A lone tyrosine is the only aromatic residue in this largely helical site on the UPF0358 protein SAMEA4384403_01712 from Mammaliicoccus. The binder is an antibody Fv. All structures and binding changes here are computational predictions rather than observations.

Target: MHYDAEICQKAYDQLYNDSEKILQLIKVQMDNLTMPQCPLYEEVLDTQMFGLQKEVDFAVQIGLVDREKGQTLMASLEKELSKLHDAFTNA

Starting antibody: VH: EVQLVESGGGLIQPGGSLRLSCAASGFSLDLDDMSWVRQAPGKGLEWVSVILIFGITYYADSVKGRFTISRDNSKNTLYLQMSSLRAEDTAVYYCARLHQGIMDYWGQGTMVTVSS VL: DIQMTQSPFTLSASVGDRVTITCRASQSISSWLNWYQQKPGKAPKLLIYAASNLQSGVPSRFSGSESGTDFTLTISSLQPEDFATYYCQQYLLDPYTFGQGTKVEIK

In silico complex, binder last:
Amino acid sequence: MHYDAEICQKAYDQLYNDSEKILQLIKVQMDNLTMPQCPLYEEVLDTQMFGLQKEVDFAVQIGLVDREKGQTLMASLEKELSKLHDAFTNA
Amino acid sequence: EVQLVESGGGLIQPGGSLRLSCAASGFSLDLDDMSWVRQAPGKGLEWVSVILIFGITYYADSVKGRFTISRDNSKNTLYLQMSSLRAEDTAVYYCARLHQGIMDYWGQGTMVTVSS
Amino acid sequence: DIQMTQSPFTLSASVGDRVTITCRASQSISSWLNWYQQKPGKAPKLLIYAASNLQSGVPSRFSGSESGTDFTLTISSLQPEDFATYYCQQYLLDPYTFGQGTKVEIK
Repeated sequence: MHYDAEICQKAYDQLYNDSEKILQLIKVQMDNLTMPQCPLYEEVLDTQMFGLQKEVDFAVQIGLVDREKGQTLMASLEKELSKLHDAFTNA
Repeated sequence: EVQLVESGGGLIQPGGSLRLSCAASGFSLDLDDMSWVRQAPGKGLEWVSVILIFGITYYADSVKGRFTISRDNSKNTLYLQMSSLRAEDTAVYYCARLHQGIMDYWGQGTMVTVSS
Repeated sequence: DIQMTQSPFTLSASVGDRVTITCRASQSISSWLNWYQQKPGKAPKLLIYAASNLQSGVPSRFSGSESGTDFTLTISSLQPEDFATYYCQQYLLDPYTFGQGTKVEIK
């Protein structure tokens, strides 16, 4: 498919913004490792990641967003989640 | 052929301001996290700041509130805006790419000297 | 903050020696640790990432290992080009702290 560059940029910007929101949730948890943690927070983050993965898959499949850019967004978030998991379980 | 070239260093008086630049080539800044690391003469490495691909930033306590990391993706350039400079900020400043969290490429550094 | 304590601070060795440098984290960091080499007047160079993985282009005489919060960089047979300062770095939690460095000198 061939799209106007403006709509492709808009699609990427939406994915970027959604990714940033999830990263902010991760950052809050990273900044507060010593405080009591809600057990359901990991489930909330996993649900958010699943939803984002579906958005990214859709955008890449229909050609709105480059596969490398979509993979980079997800890999960056997965890296930060792995750090949170390791930090939380070892704290 | 990833390359990082720092510039903007020099001699500045205490209390002054300076902006460092890091021109990147061989990769796009919007695809990797970027970091500044400094080294005072004869001393070890000190992490200064990081900017994630999503624009979230972290700072060392020693520079928090005085330094701002930013980037311009259209110029593929990373910046470090330094203000309220102190003698202890004297160092070689390196920019580094964090690919999957790992500082795999470093620039050659730019020297900042803060002297009264 | 996670403190990274390197030892020794300075190490004198001869070409051919087996060299061991240790880095201790103040808390568990899993395998989120890198090793860097720095020669005078040069930028640091990545040697080992994720505690034990050898970076591409780094000679196989370099290796990394971990046991609990102790991390070790080993040079199996020291070469003339290996005289340098070595740093560990944790990258689990900001600030991504470095050890203070180990200078490897000619005996």

Numbering is sequential along each chain, not by an antibody scheme. Antibody residues are marked heavy-chain or light-chain; those they contact, including that tyrosine, Y16, are the target's. The starting antibody is the first lead.

## Mutant 1

Light-chain D94, in CDR-L3, has no steady target contact. What does D94->E do?

Result: Predicted affinity increases, and this mutant becomes the current lead. The glutamate forms a salt bridge with K27, probably because its extra methylene brings the charge within reach.

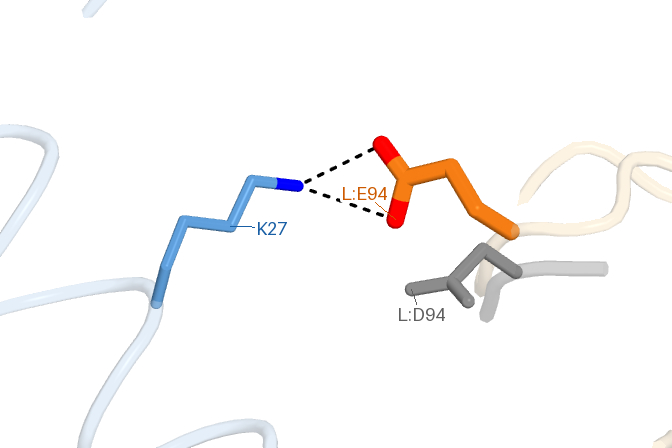
Light-chain D94->E beside K27, with the old side chain gray, the new one orange and the target blue. The close-ups each come from a single predicted structure, whose polar contacts are dashed; the discussion ignores those that don't recur across predictions.

## Mutant 2

Heavy-chain I56, in CDR-H2, rests against L23 and Q24. Does I56->L matter?

Result: The edit is predicted to be neutral and is not kept. Leucine, similarly sized and nonpolar, touches the same residues.

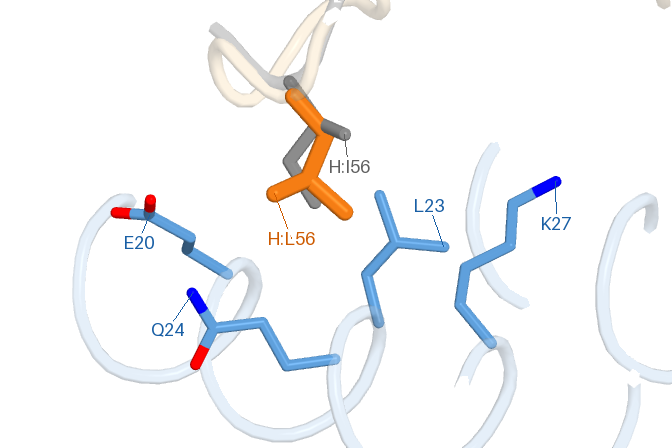
Heavy-chain I56->L with target E20, L23, Q24 and K27.

## Mutant 3

Light-chain S28, in CDR-L1, touches and hydrogen-bonds to N90. How does S28->H fare?

Result: It ranks about the same, so the current lead stays. Histidine preserves both interactions, and light-chain L92 gains contact with M30 without evident benefit.

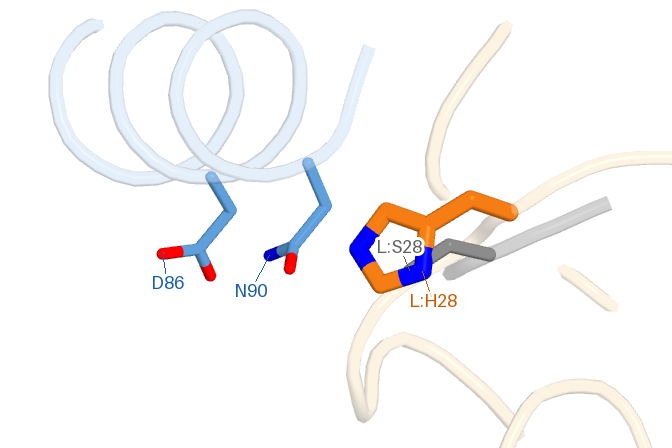
Light-chain S28->H with target D86 and N90.

## Mutant 4

In the current lead, light-chain Y96 of CDR-L3 hydrogen-bonds to K83. What follows from Y96->L?

Result: The mutant is predicted to bind far more weakly and is dropped. Leucine makes no lasting target contact, likely because it lacks tyrosine's reach and hydroxyl.

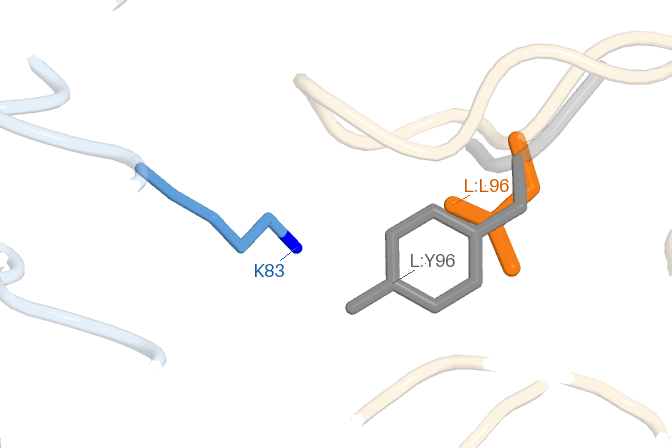
Light-chain Y96->L with target K83.

## Mutant 5

Light-chain S28->A removes the hydroxyl from the serine that bonds to N90. What happens?

Result: Predicted affinity is essentially unchanged, and serine stays. Alanine still touches N90 without the hydrogen bond, suggesting that the bond contributes little.

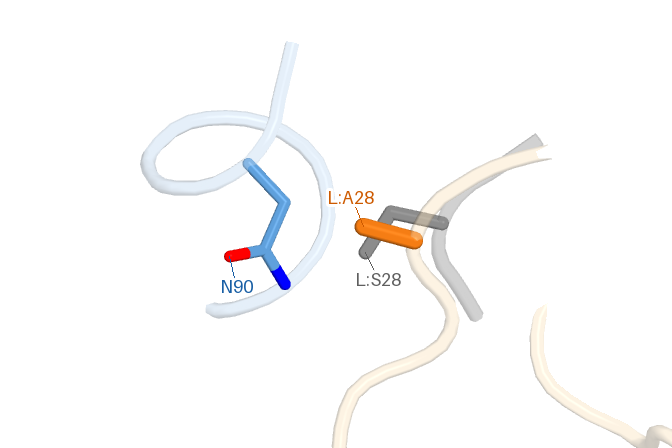
Light-chain S28->A with target N90.

## Mutant 6

What if light-chain Y96, the hydrogen-bond partner of K83, takes the edit Y96->K?

Result: This ranks far worse and is discarded. No reliable bound structure emerges. Losing the tyrosine is again a plausible cause, perhaps compounded by repulsion between the lysines.

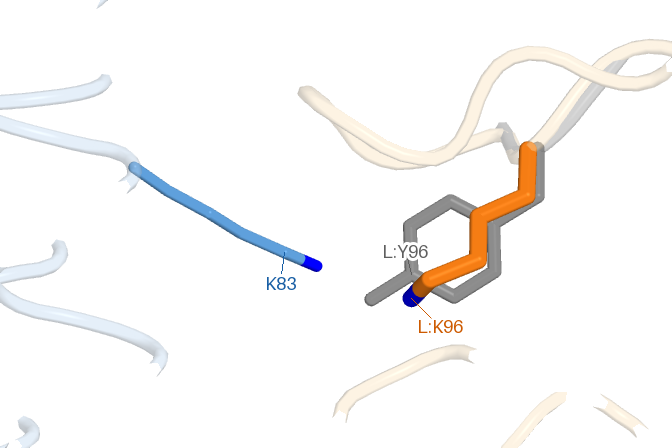
Light-chain Y96->K near target K83, overlaid on the earlier design's pose.

## Mutant 7

Heavy-chain F54, in CDR-H2, lies among Y16, S19, E20, L23, L73, S76 and L77, its backbone hydrogen-bonded to Y16. What does F54->L do?

Result: The mutant is predicted to bind more tightly and becomes the current lead. Leucine retains the backbone bond and contacts Y16, S19, L23 and L77, while heavy-chain L31 gains E68. Although it touches less, the smaller side chain may fit more comfortably between the helices.

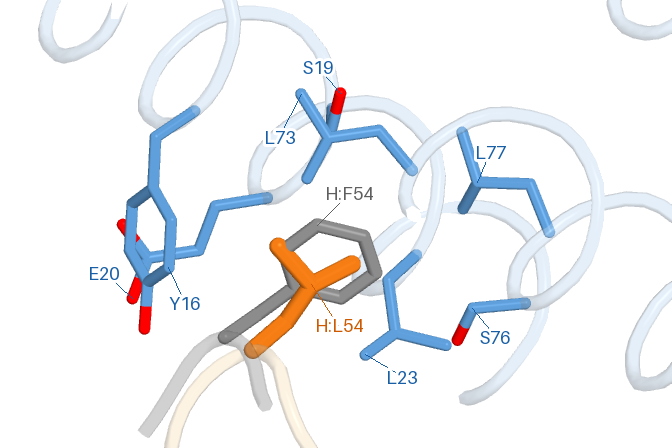
Heavy-chain F54->L among target Y16, S19, L23, L73 and L77.

## Mutant 8

Heavy-chain L29 has no steady contact, heavy-chain I56 now touches L23, and light-chain L93 touches M30. How do heavy-chain L29->I and I56->M fare with light-chain L93->F?

Result: Together they are predicted to improve binding, and all three enter the current lead. Methionine reaches L23, Q24 and K27, phenylalanine covers M30, L33 and A87, and the new isoleucine stays off the target. Light-chain W32 stops packing against D86. Broader nonpolar coverage may explain the gain, but no single edit can be credited.

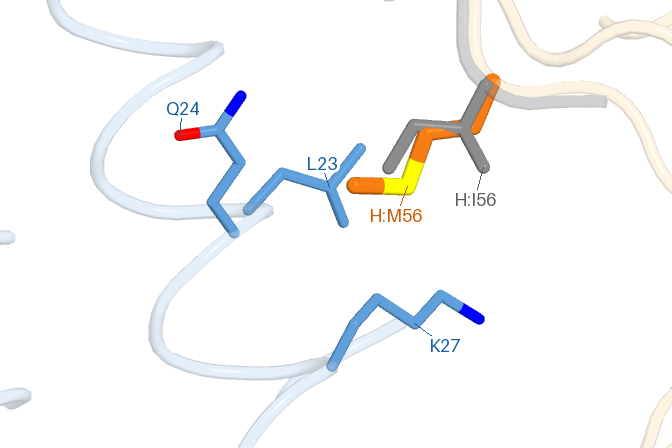
Heavy-chain I56->M with target L23, Q24 and K27.

## Mutant 9

Heavy-chain L31 touches E68 and T72, heavy-chain L54 sits among Y16, S19, L23 and L77, and heavy-chain Y58 grazes K27. What about combining L31->F, L54->W and Y58->L?

Result: Predicted affinity decreases sharply, and none is kept. Phenylalanine touches K69 and T72, while tryptophan adds E20, S76 and a hydrogen bond to S19. The new leucine has no steady contact, and heavy-chain M56 loses Q24. Crowding by tryptophan is possible, though the edits are not separated.

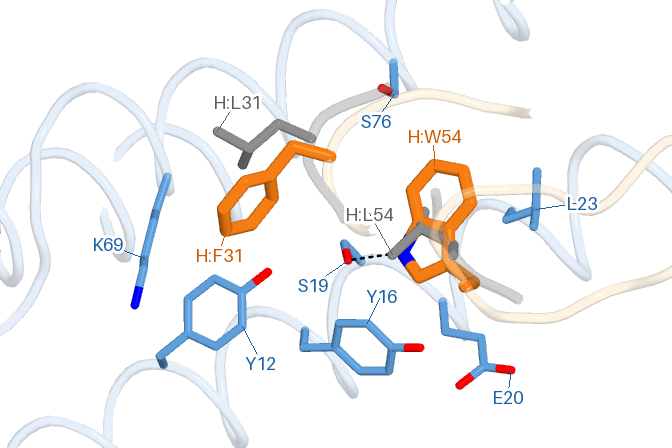
Heavy-chain L54->W and L31->F with target Y16, S19, E20, L23, K69 and S76.

## Mutant 10

Light-chain S30, in CDR-L1, touches and hydrogen-bonds to D86. What is the effect of S30->Y?

Result: The edit is predicted to be deleterious, so serine remains. Tyrosine bonds to the backbone of D86 and spreads over D86, A87 and N90. It may displace its neighbours, since light-chain S28 stops packing against N90 and light-chain F93 loses A87.

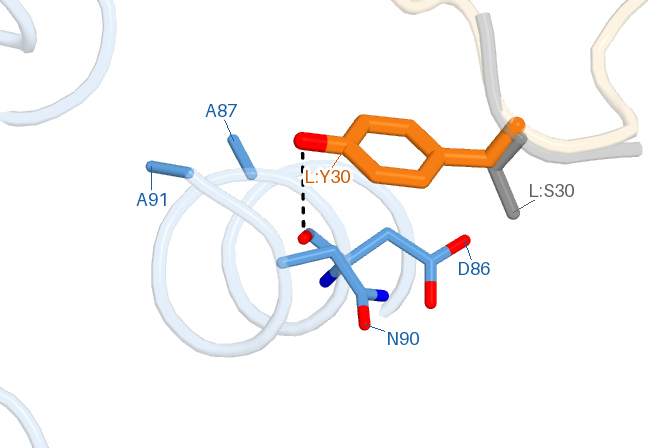
Light-chain S30->Y with target D86, A87, N90 and A91.

## Mutant 11

Heavy-chain L54 occupies the patch by Y16, light-chain S30 bonds to D86, and light-chain L92 leans on K83. What do L54->E, S30->Y and L92->T do together?

Result: The combination ranks far worse and is set aside. Its placement on the target is uncertain. Burying a charge near L23 and L77 could be costly, and the tyrosine is already unfavorable alone.

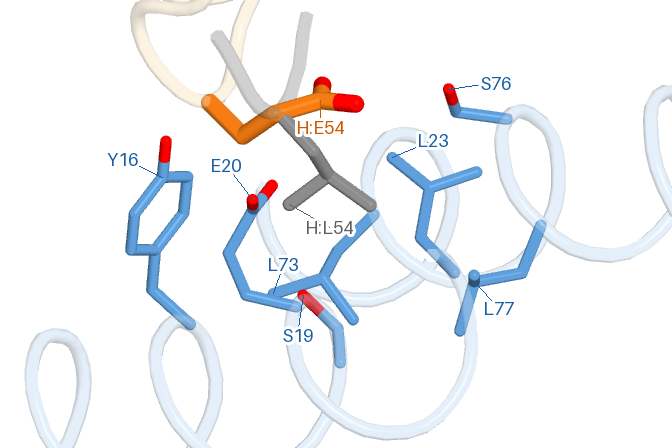
Heavy-chain L54->E among target Y16, E20, L23 and L77.

## Mutant 12

In CDR-H1, heavy-chain D30 brushes K69, and heavy-chain D33 forms a salt bridge with K79 while lying near the like-charged E80. Light-chain L92 touches K83. How do D30->S, D33->S and L92->F fare?

Result: They are predicted to impair binding severely, and the current lead stands. There is no dependable structure to interpret. Loss of the salt bridge is one candidate cause, and added bulk beside K83 another.

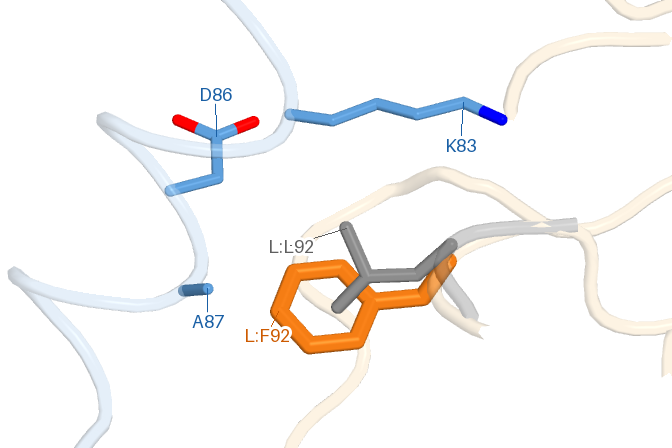
Light-chain L92->F near target K83, D86 and A87, overlaid on the earlier design's pose.

## Mutant 13

What happens when light-chain S28->P replaces the serine bonded to N90 with a rigid ring?

Result: The mutant ranks about level with the current lead and is not adopted. Proline touches N90 without a hydrogen bond, as alanine does, so this position appears tolerant.

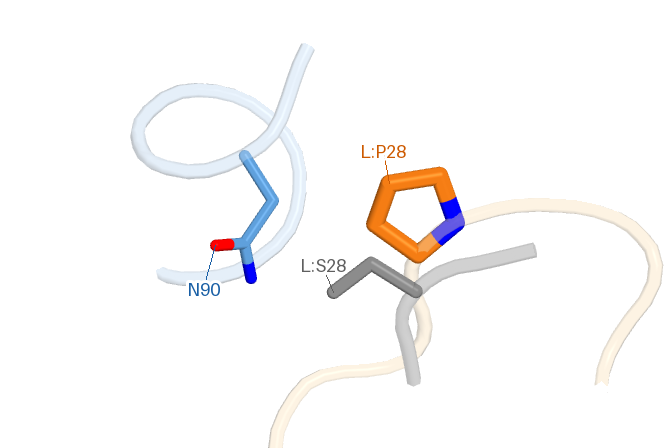
Light-chain S28->P with target N90.

## Mutant 14

Heavy-chain L31, in CDR-H1, lies against E68 and T72. What does L31->F do alone?

Result: It is predicted to be neutral, and leucine stays. Phenylalanine keeps those contacts and adds K69. The decline in mutant 9 therefore probably involves its other edits.

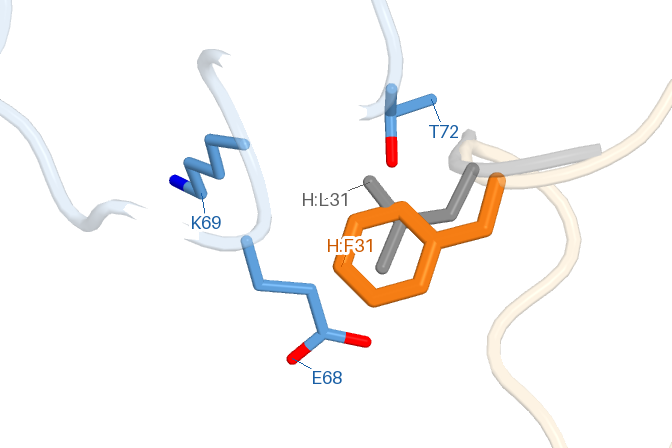
Heavy-chain L31->F with target E68, K69 and T72.

## Mutant 15

Heavy-chain D33 pairs with K79, heavy-chain Y58 skims K27, and light-chain Y91 has a backbone hydrogen bond to K83. What comes of D33->G, Y58->F and Y91->R?

Result: Predicted affinity decreases greatly, and the edits are dropped. The complex cannot be modelled with confidence. Removing an acid and adding arginine near the target's lysines may spoil the charge match, though no edit is isolated.

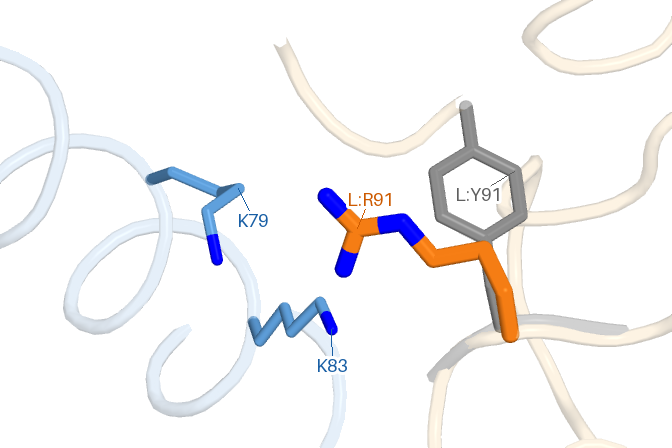
Light-chain Y91->R near target K79 and K83, overlaid on the earlier design's pose.

## Mutant 16

Light-chain S28 bonds to N90, light-chain L92 touches K83, and light-chain F93 covers M30, L33 and A87. What about S28->D, L92->P and F93->E?

Result: This mutant ranks far worse and is not kept. No trustworthy binding arrangement is found. Proline might distort CDR-L3 and glutamate might suit the nonpolar patch poorly, but each edit's share is unknown.

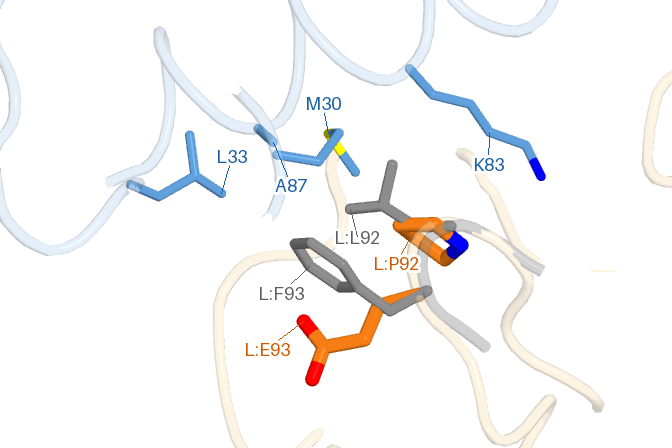
Light-chain F93->E and L92->P near target M30, L33, K83 and A87, overlaid on the earlier design's pose.

## Mutant 17

Heavy-chain L54 contacts Y16, S19, L23 and L77, with a backbone bond to Y16. What does the reversal L54->F do in the current lead?

Result: The antibody is predicted to bind more weakly, so leucine stays. Phenylalanine regains E20, L73 and S76 but loses the backbone bond. Heavy-chain L31 loses E68, light-chain Y96 loses its bond to K83, and light-chain E94 no longer lies near E80. As mutant 7 suggests, the ring may be too bulky to seat well.

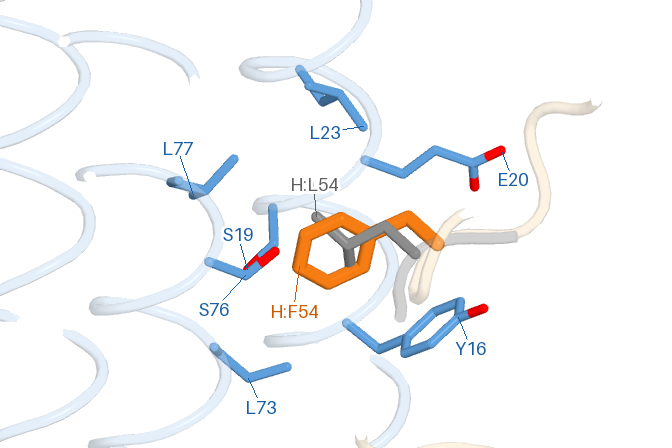
Heavy-chain L54->F among target Y16, E20, L23, L73, S76 and L77.

## Which design ranks best?

Mutant 8 does, ranking far better than the start, with a confidently predicted interface. It carries heavy-chain L29->I, F54->L and I56->M, and light-chain D94->E and L93->F.

Final antibody: VH: EVQLVESGGGLIQPGGSLRLSCAASGFSIDLDDMSWVRQAPGKGLEWVSVILILGMTYYADSVKGRFTISRDNSKNTLYLQMSSLRAEDTAVYYCARLHQGIMDYWGQGTMVTVSS VL: DIQMTQSPFTLSASVGDRVTITCRASQSISSWLNWYQQKPGKAPKLLIYAASNLQSGVPSRFSGSESGTDFTLTISSLQPEDFATYYCQQYLFEPYTFGQGTKVEIK

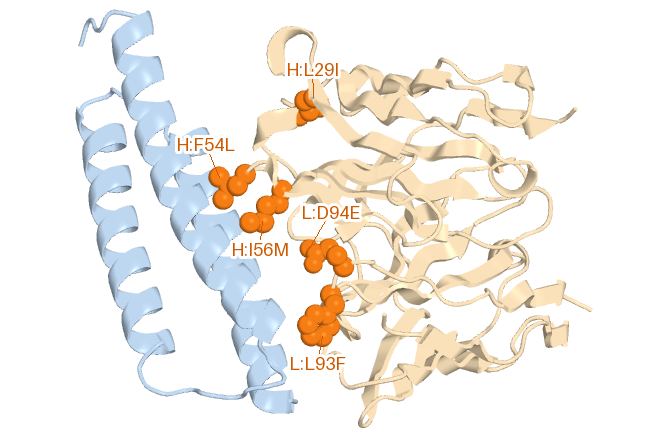
The final complex, with the target pale blue, the antibody pale orange and side chains that differ from the start as orange spheres.

## What does this target want from a binder?

The predictions favor a medium-sized nonpolar side chain beside target Y16, L23 and L77: leucine at heavy-chain 54 outranks phenylalanine despite touching less. Heavy-chain M56 along L23 to K27 and light-chain F93 over M30, L33 and A87 are favored as a set with heavy-chain I29.

They also favor polar partners for the target's lysines: light-chain E94 for K27, light-chain Y96 for K83 and, less certainly, heavy-chain D33 for K79. Beside D86, small polar serine suits light-chain 30 better than tyrosine. Light-chain 28 tolerates varied side chains, and heavy-chain 31 accepts leucine or phenylalanine.

The predictions argue against replacing light-chain Y96 or enlarging heavy-chain L54 or light-chain S30. On the evidence of combined edits only, they also discourage charges on the nonpolar patches and proline or arginine at light-chain 92 and 91, respectively.